The starting design is an antibody Fv directed at an HTH CENPB-type domain-containing protein from Leotiomycetes, with its heavy chain (HC) and light chain (LC) lying across the target's helices and the loops beside them. All structures and binding effects described here are predicted by computation, and none is measured.

Target: MNSNNQEARILLAIEAIHKDKKLSIRKAAMLYNIPRTTLRHRMEGLPLRTETRANRHNITELEEEVIVQYILDMDLRGFPPKLKNVEDMANDILESRGAKRVGKLWAHRFVKRRIELKTRFSRSGFD

Starting design: VH: QVQLQESGPGLVKPSQTLSLTCSFSGFSSSDDDVDIGWIRQPSGKGLEWLAYIYDDDDAYYNPSLKSRLTISKDTSKNQVSLKITSVTAADTAVYFCARARAFTYDYWGQGTLVTVSS VL: DIQMTQSTSSLSASVGDRVTITCRASQRINKYLAWYQQKPGKAVKLLIYYASNLDSGVPSRFSGSGSGTDYTLTISSLQQEDFATYFCQQTIYVSATFGQGTKLEIK

Modelled complex:
């Protein structure tokens, strides 16, 4: 399977573990099909190799894949996100690593350029 | 039911090593990944995290104290130990062990007072 | 390192009052926050995890809220047993940091 699926599963697993006191890291790793050590390291917040340039950039390619997987997952559940929700998620990611927020048109451009998303966002909904 | 109890020496002289033991019980088949942390509280002051040990013995330490701390687990005895070397009066505190998941401490021991005095 | 600040060190209140205790993180912590209650001579008790979830057995008069950097613990109708010190803790990293505590006193 593709790596962008794993990133979304990691973020969902971390959220689930914090929301549910009874859900252990081991069980979450099994449920979300993630290596346990990978999930643990992401939760520990160890200093990643800090690249000042990465912190200045807008959403990275990896972060975009997380947003795509989130949108697809929510759509599968019958709750497709609105453009505002897409923008808010991008800004939450950027804030978590101390980066500058996206511009107002970022979400609109993002959903138009991602082939996975074209059929899930109505043209009239954008306009 | 999860229970934790700290035991320690009560009084320790400066420059000695402080050894603390956390005895715990109350495991069920659904309580995998039981982690243990140590937190201390000087009299009238706030809580200070010291160390964290995962179920597989991977360990993390407060950076300001790291060179002086050692945490270890003895699974045959259901015990976690903490050692603090070269103690001073600043190490006088109530010491707690606590069970953790996702770095949230859901069960705490009652604490044990350790006084560092000549 | 994430600093957790409880700007109020002490609060006086009467039984029946609504009480709000605040906690601010030095950076966003995405609701990864816990609240604890401490009484002298007793084990510390977890009240709230993930900013708003009540731990098992915690009375419904306790609630938590907040997002980003600003979080609150609210006791909707204060009871005699609620006079204690309350601490917040960021749970985003293994290197836990706690607020300085807010002592809730009778009166």
């Amino acid at each position: 399977m593709n790596s962008n699926n794993q990133e979304a599963r990691i973020l969902l697993a971390i959220e689930a573990i914090h929301k549910d006191k009874k859900l252990s890291i081991r069980k979450a790793a099994m449920l979300y099909n993630i290596p346990r050590t990978t999930l643990r390291h992401r939760m520990e917040g160890l200093p990643l190799r800090t690249e000042t340039r990465a912190n200045r950039h807008n959403i990275t390619e990896l972060e975009e894949e997380v947003i795509v997987q989130y949108i697809l997952d929510m759509d599968l559940r019958g709750f497709p996100p609105k453009l505002k929700n897409v923008e808010d998620m991008a800004n939450d990611i950027l804030e978590s690593r101390g980066a500058k927020r996206v511009g107002k048109l970022w979400a609109h451009r993002f959903v138009k350029r991602r082939i996975e998303l074209k059929t899930r966002f109505s043209r009239s909904g954008f306009d | 039911q999860v229970q934790l109890q700290e035991s320690g020496p009560g009084l320790v002289k400066p420059s000695q090593t402080l050894s603390l033991t956390c005895s715990f019980s109350g495991f069920s088949s659904s309580d995998d990944d039981v982690d243990i942390g140590w937190i201390r509280q000087p009299s009238g002051k706030g809580l200070e995290w010291l160390a964290y040990i995962y179920d597989d013995d991977d360990a993390y330490y407060n950076p300001s104290l790291k060179s002086r701390l050692t945490i270890s687990k003895d699974t045959s005895k259901n015990q976690v130990s903490l050692k603090i070397t070269s103690v001073t009066a600043a190490d006088t505190a109530v010491y707690f062990c606590a069970r953790a998941r996702a770095f949230t401490y859901d069960y705490w021991g009652q604490g044990t007072l350790v006084t560092v005095s000549s | 390192d994430i600093q957790m600040t409880q700007s109020t060190s002490s609060l006086s209140a009467s039984v029946g009052d609504r009480v709000t205790i605040t906690c601010r993180a030095s950076q966003r912590i995405n609701k990864y926050l816990a609240w604890y209650q401490q009484k002298p001579g007793k084990a510390v008790k977890l009240l709230i995890y993930y900013a708003s979830n009540l731990d098992s057995g915690v009375p419904s008069r306790f609630s938590g809220s907040g997002s980003g950097t600003d979080y609150t613990l609210t006791i909707s109708s204060l009871q005699q047993e609620d006079f204690a010190t309350y601490f917040c803790q960021q749970t985003i990293y293994v290197s836990a940091t706690f607020g300085q505590g807010t002592k809730l006193e009778i009166k």

Numbering runs sequentially along each chain, and binder residues are marked HC or LC. Aspartates in HC CDR1 and CDR2 pair with target Arg26, Arg36 and Arg40, while HC Tyr54 and Tyr60 hydrogen-bond to target Glu44. HC CDR3 lies against target Ile17, His18 and Met43, and LC tyrosines line the stretch from target Glu15 to Lys21. This design is the first baseline, and each round modifies the best design so far.

Round 1 changes LC asparagine 53 to arginine, which is predicted to improve binding. This CDR2 position keeps its hydrogen bond to the backbone of target Lys19 and now also rests against that residue. The longer side chain may offset the cost of bringing positive charges together. LC Arg53 enters the baseline.

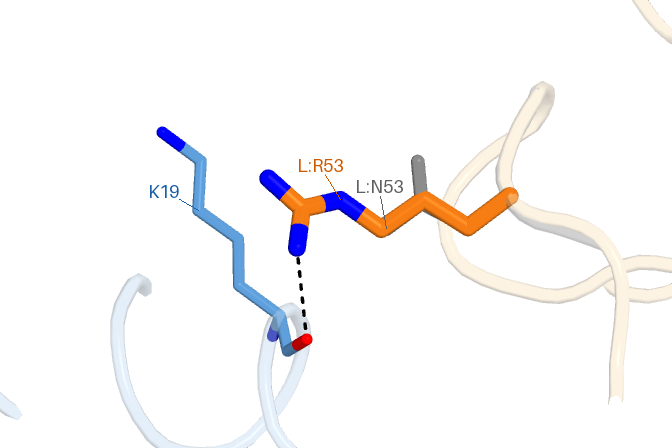
LC asparagine 53 to arginine beside target Lys19, with the old side chain gray, the new one orange and the target blue. Throughout, dashed lines are the polar contacts of just the one model drawn; the text follows the consensus of the predictions, so the two can differ.

Round 2 combines HC valine 34 to threonine with LC isoleucine 92 to tyrosine and comes out behind in the prediction. HC position 34 makes no lasting target contact either way. In CDR3, LC Ile92 only grazes target Met43, whereas the tyrosine lies against target Leu46 and Pro47. The pose shifts, and HC Asp33 loses its salt bridge to target Arg26. The bulkier ring may be responsible, but the substitutions are not separated.

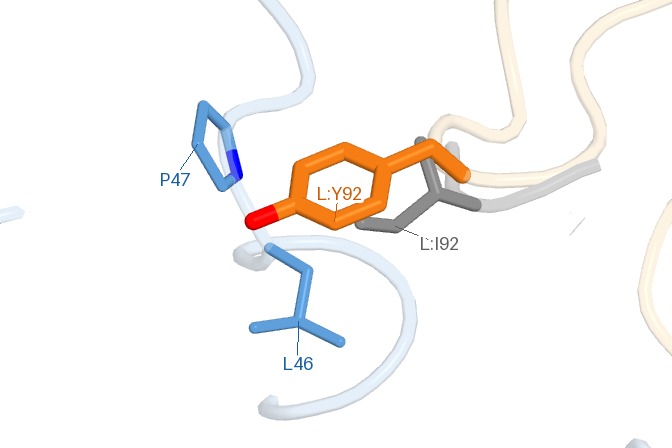
LC isoleucine 92 to tyrosine, with target Leu46 and Pro47.

In round 3, LC tyrosine 49 to arginine is predicted to weaken binding severely. The framework tyrosine rests on target Lys21, and the variant cannot be placed reliably. Replacing an aromatic surface with a positive charge beside a lysine plausibly trades packing for repulsion.

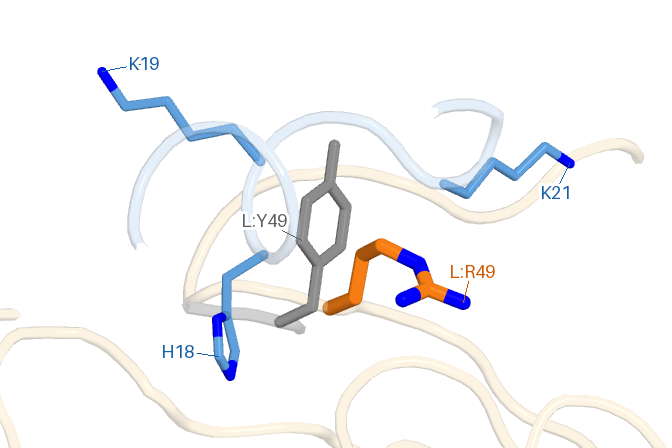
LC tyrosine 49 to arginine, with target His18, Lys19 and Lys21.

Round 4 changes LC tyrosine 93 to alanine and LC valine 94 to isoleucine, and scores far above the baseline. Both CDR3 positions lose contact: the tyrosine's packing on target Gly45 and Leu46 disappears, and the isoleucine only brushes target Glu44. Elsewhere, HC Asp32 gains a hydrogen bond to target Ser24, and HC Asp33 a salt bridge to target Arg36. Removing the ring may let the Fv settle better, though neither substitution can be credited alone. Both are carried forward.

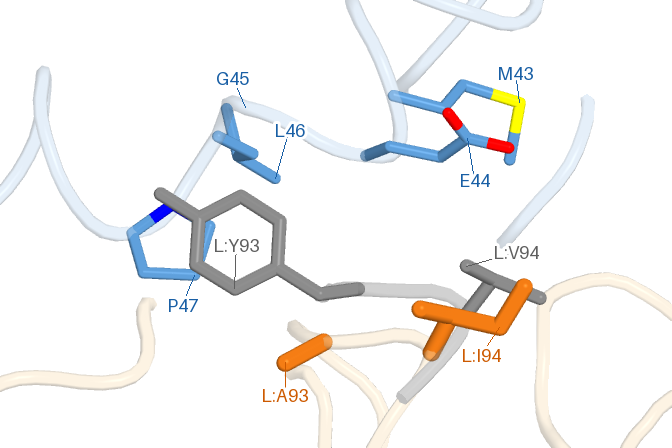
LC tyrosine 93 to alanine and valine 94 to isoleucine, with target Met43 through Pro47.

Round 5, LC arginine 53 to methionine, is predicted to be neutral. Methionine gives up the backbone hydrogen bond and most of the contact with target Lys19, but also removes the charge repulsion, so the effects may cancel. The baseline keeps arginine.

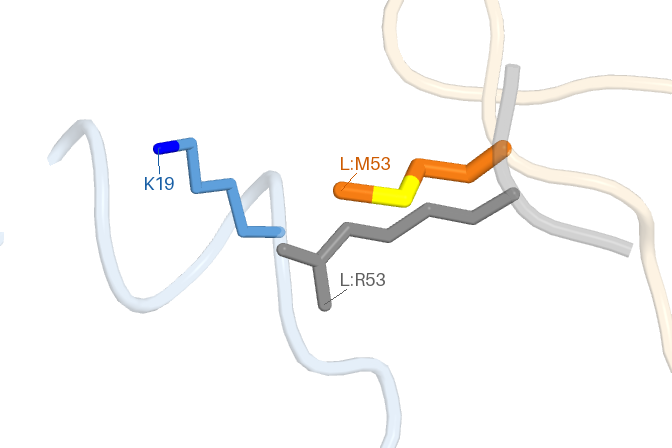
LC arginine 53 to methionine, with target Lys19.

Round 6 pairs HC aspartate 55 to arginine with HC tyrosine 60 to methionine and is predicted to impair binding. The aspartate's salt bridge, at this stage with target Arg26, is lost, and the arginine finds no stable partner. Methionine drops the tyrosine's hydrogen bond to target Glu44. A positive charge probably suits this arginine-rich surface poorly, though either substitution could contribute.

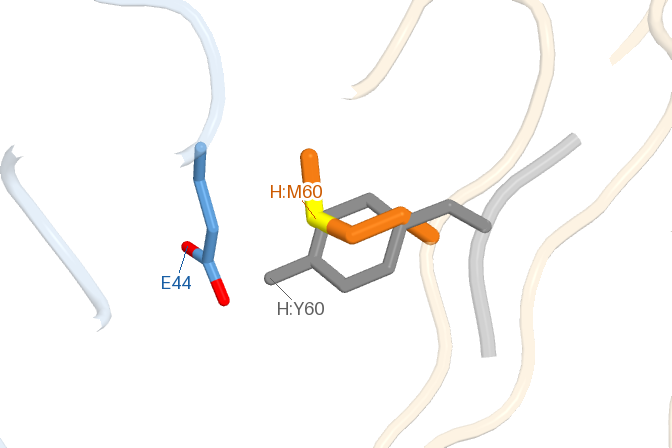
HC tyrosine 60 to methionine, with target Glu44.

In round 7, HC tyrosine 54 to glutamine scores below the baseline. Glutamine still lies against target Arg40 and hydrogen-bonds to target Glu44, so the local contacts do not explain the result. A broad, rigid ring may support these interactions better than a flexible chain.

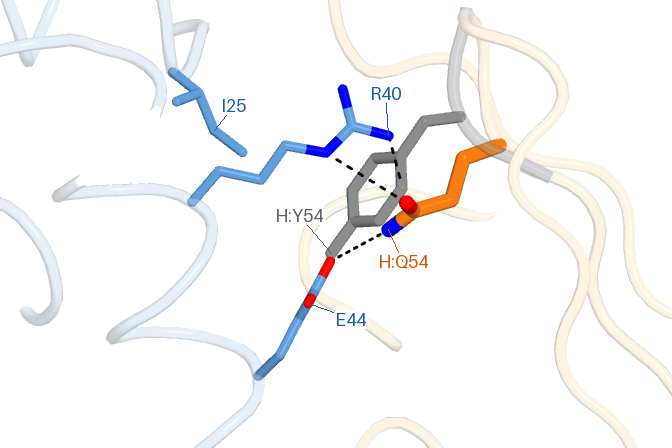
HC tyrosine 54 to glutamine, with target Ile25, Arg40 and Glu44.

Round 8 introduces HC alanine 102 to glutamine and LC arginine 53 to aspartate, a pair predicted to be strongly deleterious. No dependable binding mode emerges. The baseline alanine fits against target Ile17 and His18, where glutamine may lack room, while the aspartate changes the charge and reach facing target Lys19. Their separate effects are unknown.

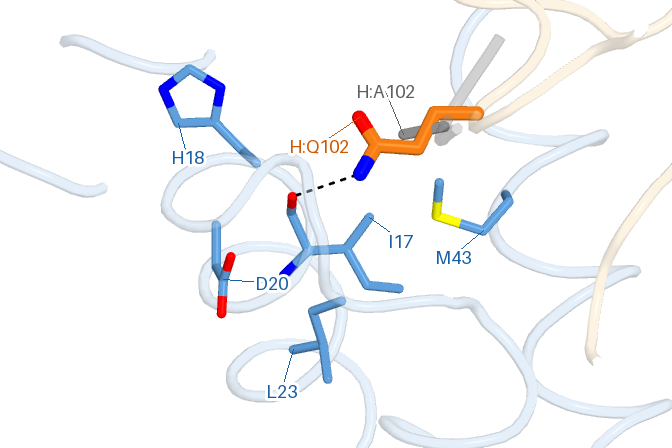
HC alanine 102 to glutamine, with target Ile17, His18, Asp20, Leu23 and Met43.

Round 9 takes LC tyrosine 32 to glycine and comes out far behind in the prediction. This CDR1 tyrosine hydrogen-bonds to target Glu15 and contacts target His18 and Leu46. Without it, the placement of the Fv is uncertain, probably because glycine removes that surface and loosens the loop.

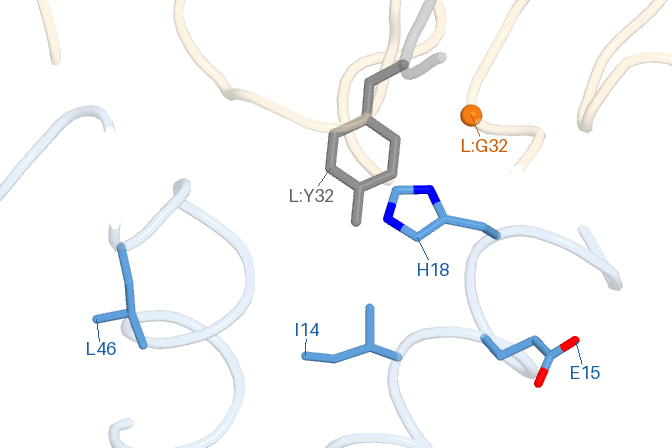
LC tyrosine 32 to glycine, with target Ile14, Glu15, His18 and Leu46.

Round 10 combines HC valine 34 to threonine with HC arginine 101 to histidine and is predicted to strengthen binding. The CDR3 arginine hydrogen-bonds to the backbone of target Lys21; histidine keeps that bond and also reaches the backbones of target Ile17 and Asp20. Neighboring HC Ala102 gains a backbone hydrogen bond to target His18. A compact, largely uncharged ring seems to suit this loop, although HC Thr34, still without a lasting contact, could help indirectly. Both join the baseline.

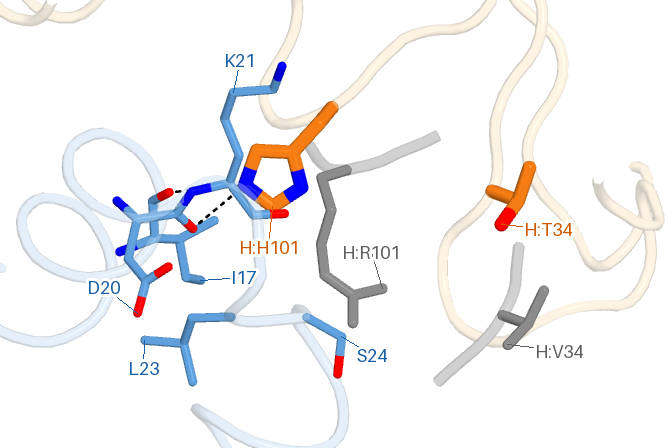
HC arginine 101 to histidine and valine 34 to threonine, with target Ile17, Asp20 and Lys21.

In round 11, HC aspartate 55 to glycine with HC tyrosine 60 to glutamate scores about level with the baseline. Salt bridges to target Arg36 and Arg40 vanish, and a like charge replaces the hydrogen bond to target Glu44. The contacts do not explain why this is tolerated. Neither substitution is kept.

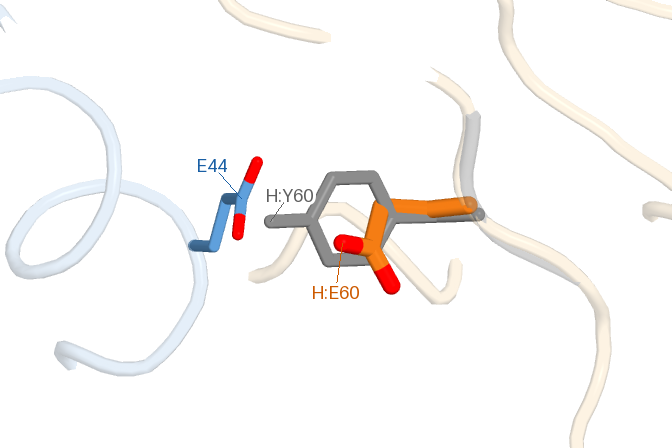
HC tyrosine 60 to glutamate, with target Glu44.

Round 12 changes HC tyrosine 54 to asparagine and LC isoleucine 92 to phenylalanine, and is predicted to weaken binding. Asparagine retains the contacts with target Arg40 and Glu44. Phenylalanine keeps target Leu46 but loses Pro47, and the pose shifts. The result echoes rounds 2 and 7, without showing which substitution matters more.

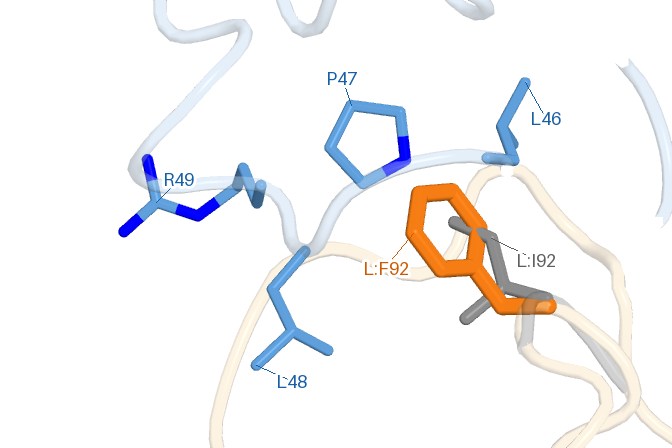
LC isoleucine 92 to phenylalanine, with target Leu46 through Arg49.

Round 13, HC aspartate 58 to tryptophan with LC tyrosine 50 to glutamine, is predicted to be deleterious. Tryptophan removes a negative charge near target Glu44 but only skims target Arg40. In LC CDR2, glutamine lies against target His18 and Lys19 and loses the tyrosine's hydrogen bond and packing with target Glu15.

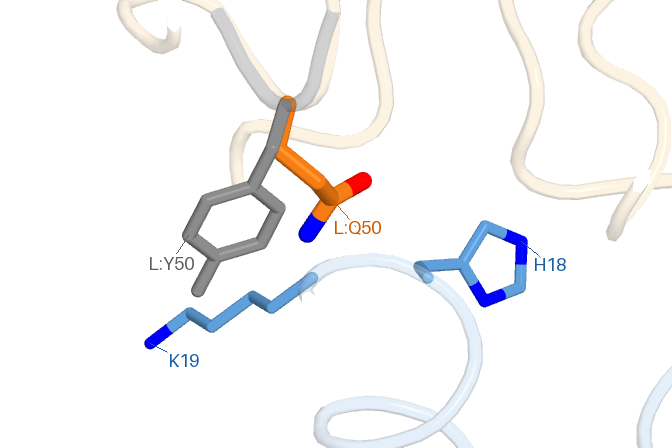
LC tyrosine 50 to glutamine, with target His18 and Lys19.

Round 14 pairs HC aspartate 56 to glycine with LC tyrosine 49 to lysine and scores far below the baseline. The variant has no reliable placement. It removes an acid that pairs with target Arg40 and again puts a positive charge where a ring meets target Lys21. Round 3 suggests that the LC substitution could be enough to explain this.

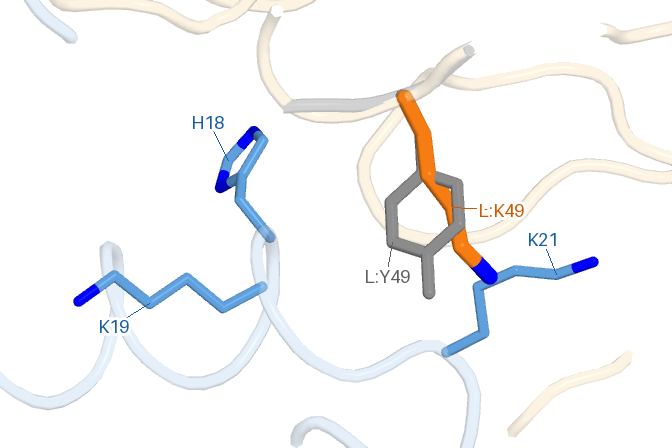
LC tyrosine 49 to lysine, laid onto the baseline pose beside target His18, Lys19 and Lys21.

Round 15 makes LC tyrosine 50 to glutamine alone, which is predicted to impair binding. Contact with target Glu15 is again lost, and the pose shifts. This substitution is therefore unfavorable even without the tryptophan of round 13, perhaps because glutamine cannot span target Glu15 and Lys19 as tyrosine does.

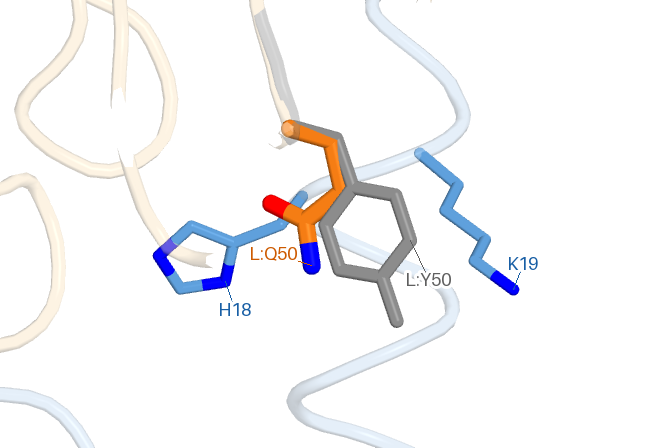
LC tyrosine 50 to glutamine as a single substitution, with target His18 and Lys19.

In round 16, HC phenylalanine 103 to leucine with LC tyrosine 50 to tryptophan comes out far behind in the prediction. No trustworthy pose is found. Leucine may cover target Met43 and Glu44 less well, and tryptophan adds bulk while lacking the hydroxyl suited to target Glu15. Either or both could be responsible.

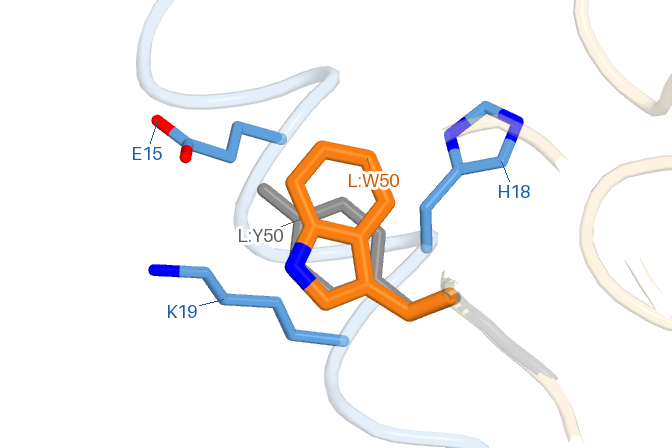
LC tyrosine 50 to tryptophan, laid onto the baseline pose beside target Glu15, His18 and Lys19.

Round 17 combines HC aspartate 55 to glutamate with LC alanine 93 to threonine and is predicted to be neutral. Glutamate preserves the salt bridges to target Arg36 and Arg40, and threonine makes only glancing contact with target Met43 through Gly45. The baseline stands.

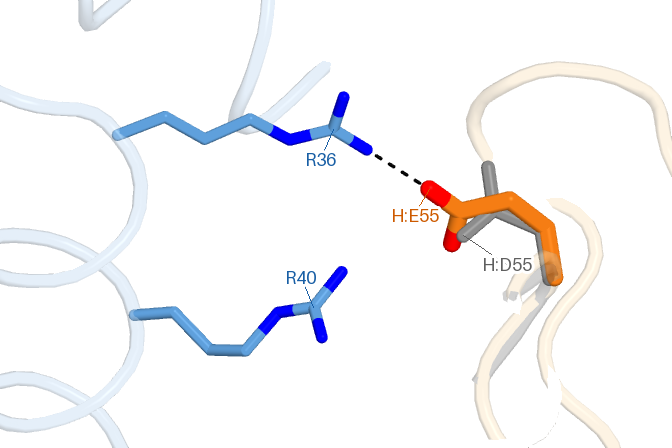
HC aspartate 55 to glutamate, with target Arg36 and Arg40.

The best design overall is that of round 10, carrying HC Thr34 and His101 with LC Arg53, Ala93 and Ile94. It comes out far ahead of the start in the prediction, with moderate confidence in its modelled interface.

Final design: VH: QVQLQESGPGLVKPSQTLSLTCSFSGFSSSDDDTDIGWIRQPSGKGLEWLAYIYDDDDAYYNPSLKSRLTISKDTSKNQVSLKITSVTAADTAVYFCARAHAFTYDYWGQGTLVTVSS VL: DIQMTQSTSSLSASVGDRVTITCRASQRINKYLAWYQQKPGKAVKLLIYYASRLDSGVPSRFSGSGSGTDYTLTISSLQQEDFATYFCQQTIAISATFGQGTKLEIK

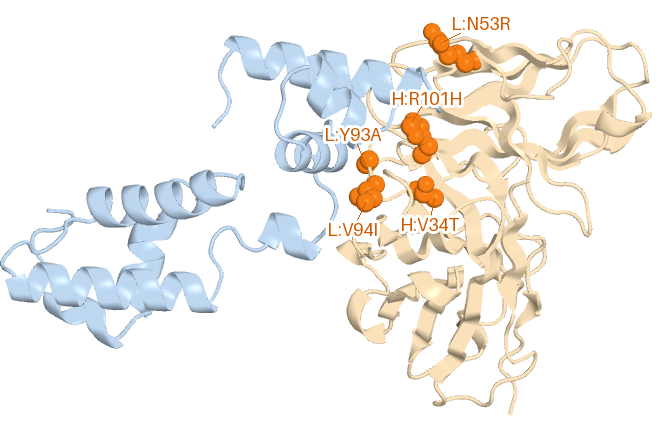
The final complex, with the target pale blue, the binder pale orange and side chains that differ from the start as orange spheres.

Along target Glu15 to Lys21, the predictions favor tyrosines at LC positions 32, 49 and 50, which supply flat packing surfaces and, at LC 50, a hydrogen bond to target Glu15. LC position 53 accepts arginine or methionine. In HC CDR3, the favored arrangement has His101 bonding to the target backbone, small Ala102 against target Ile17 and His18, and Phe103 over target Met43, although these were all varied only in pairs.

Across the rest of the site, the predictions favor HC Tyr54 against target Arg40 and Glu44, with acidic HC residues facing the target arginines. HC Asp55 and Tyr60 appear replaceable in some combinations. Near target Glu44 to Pro47, they favor modest, nonaromatic side chains at LC positions 92 to 94, again on paired evidence. They argue most clearly against a positive charge at LC 49 and against removing the ring at LC 32, LC 50 or HC 54.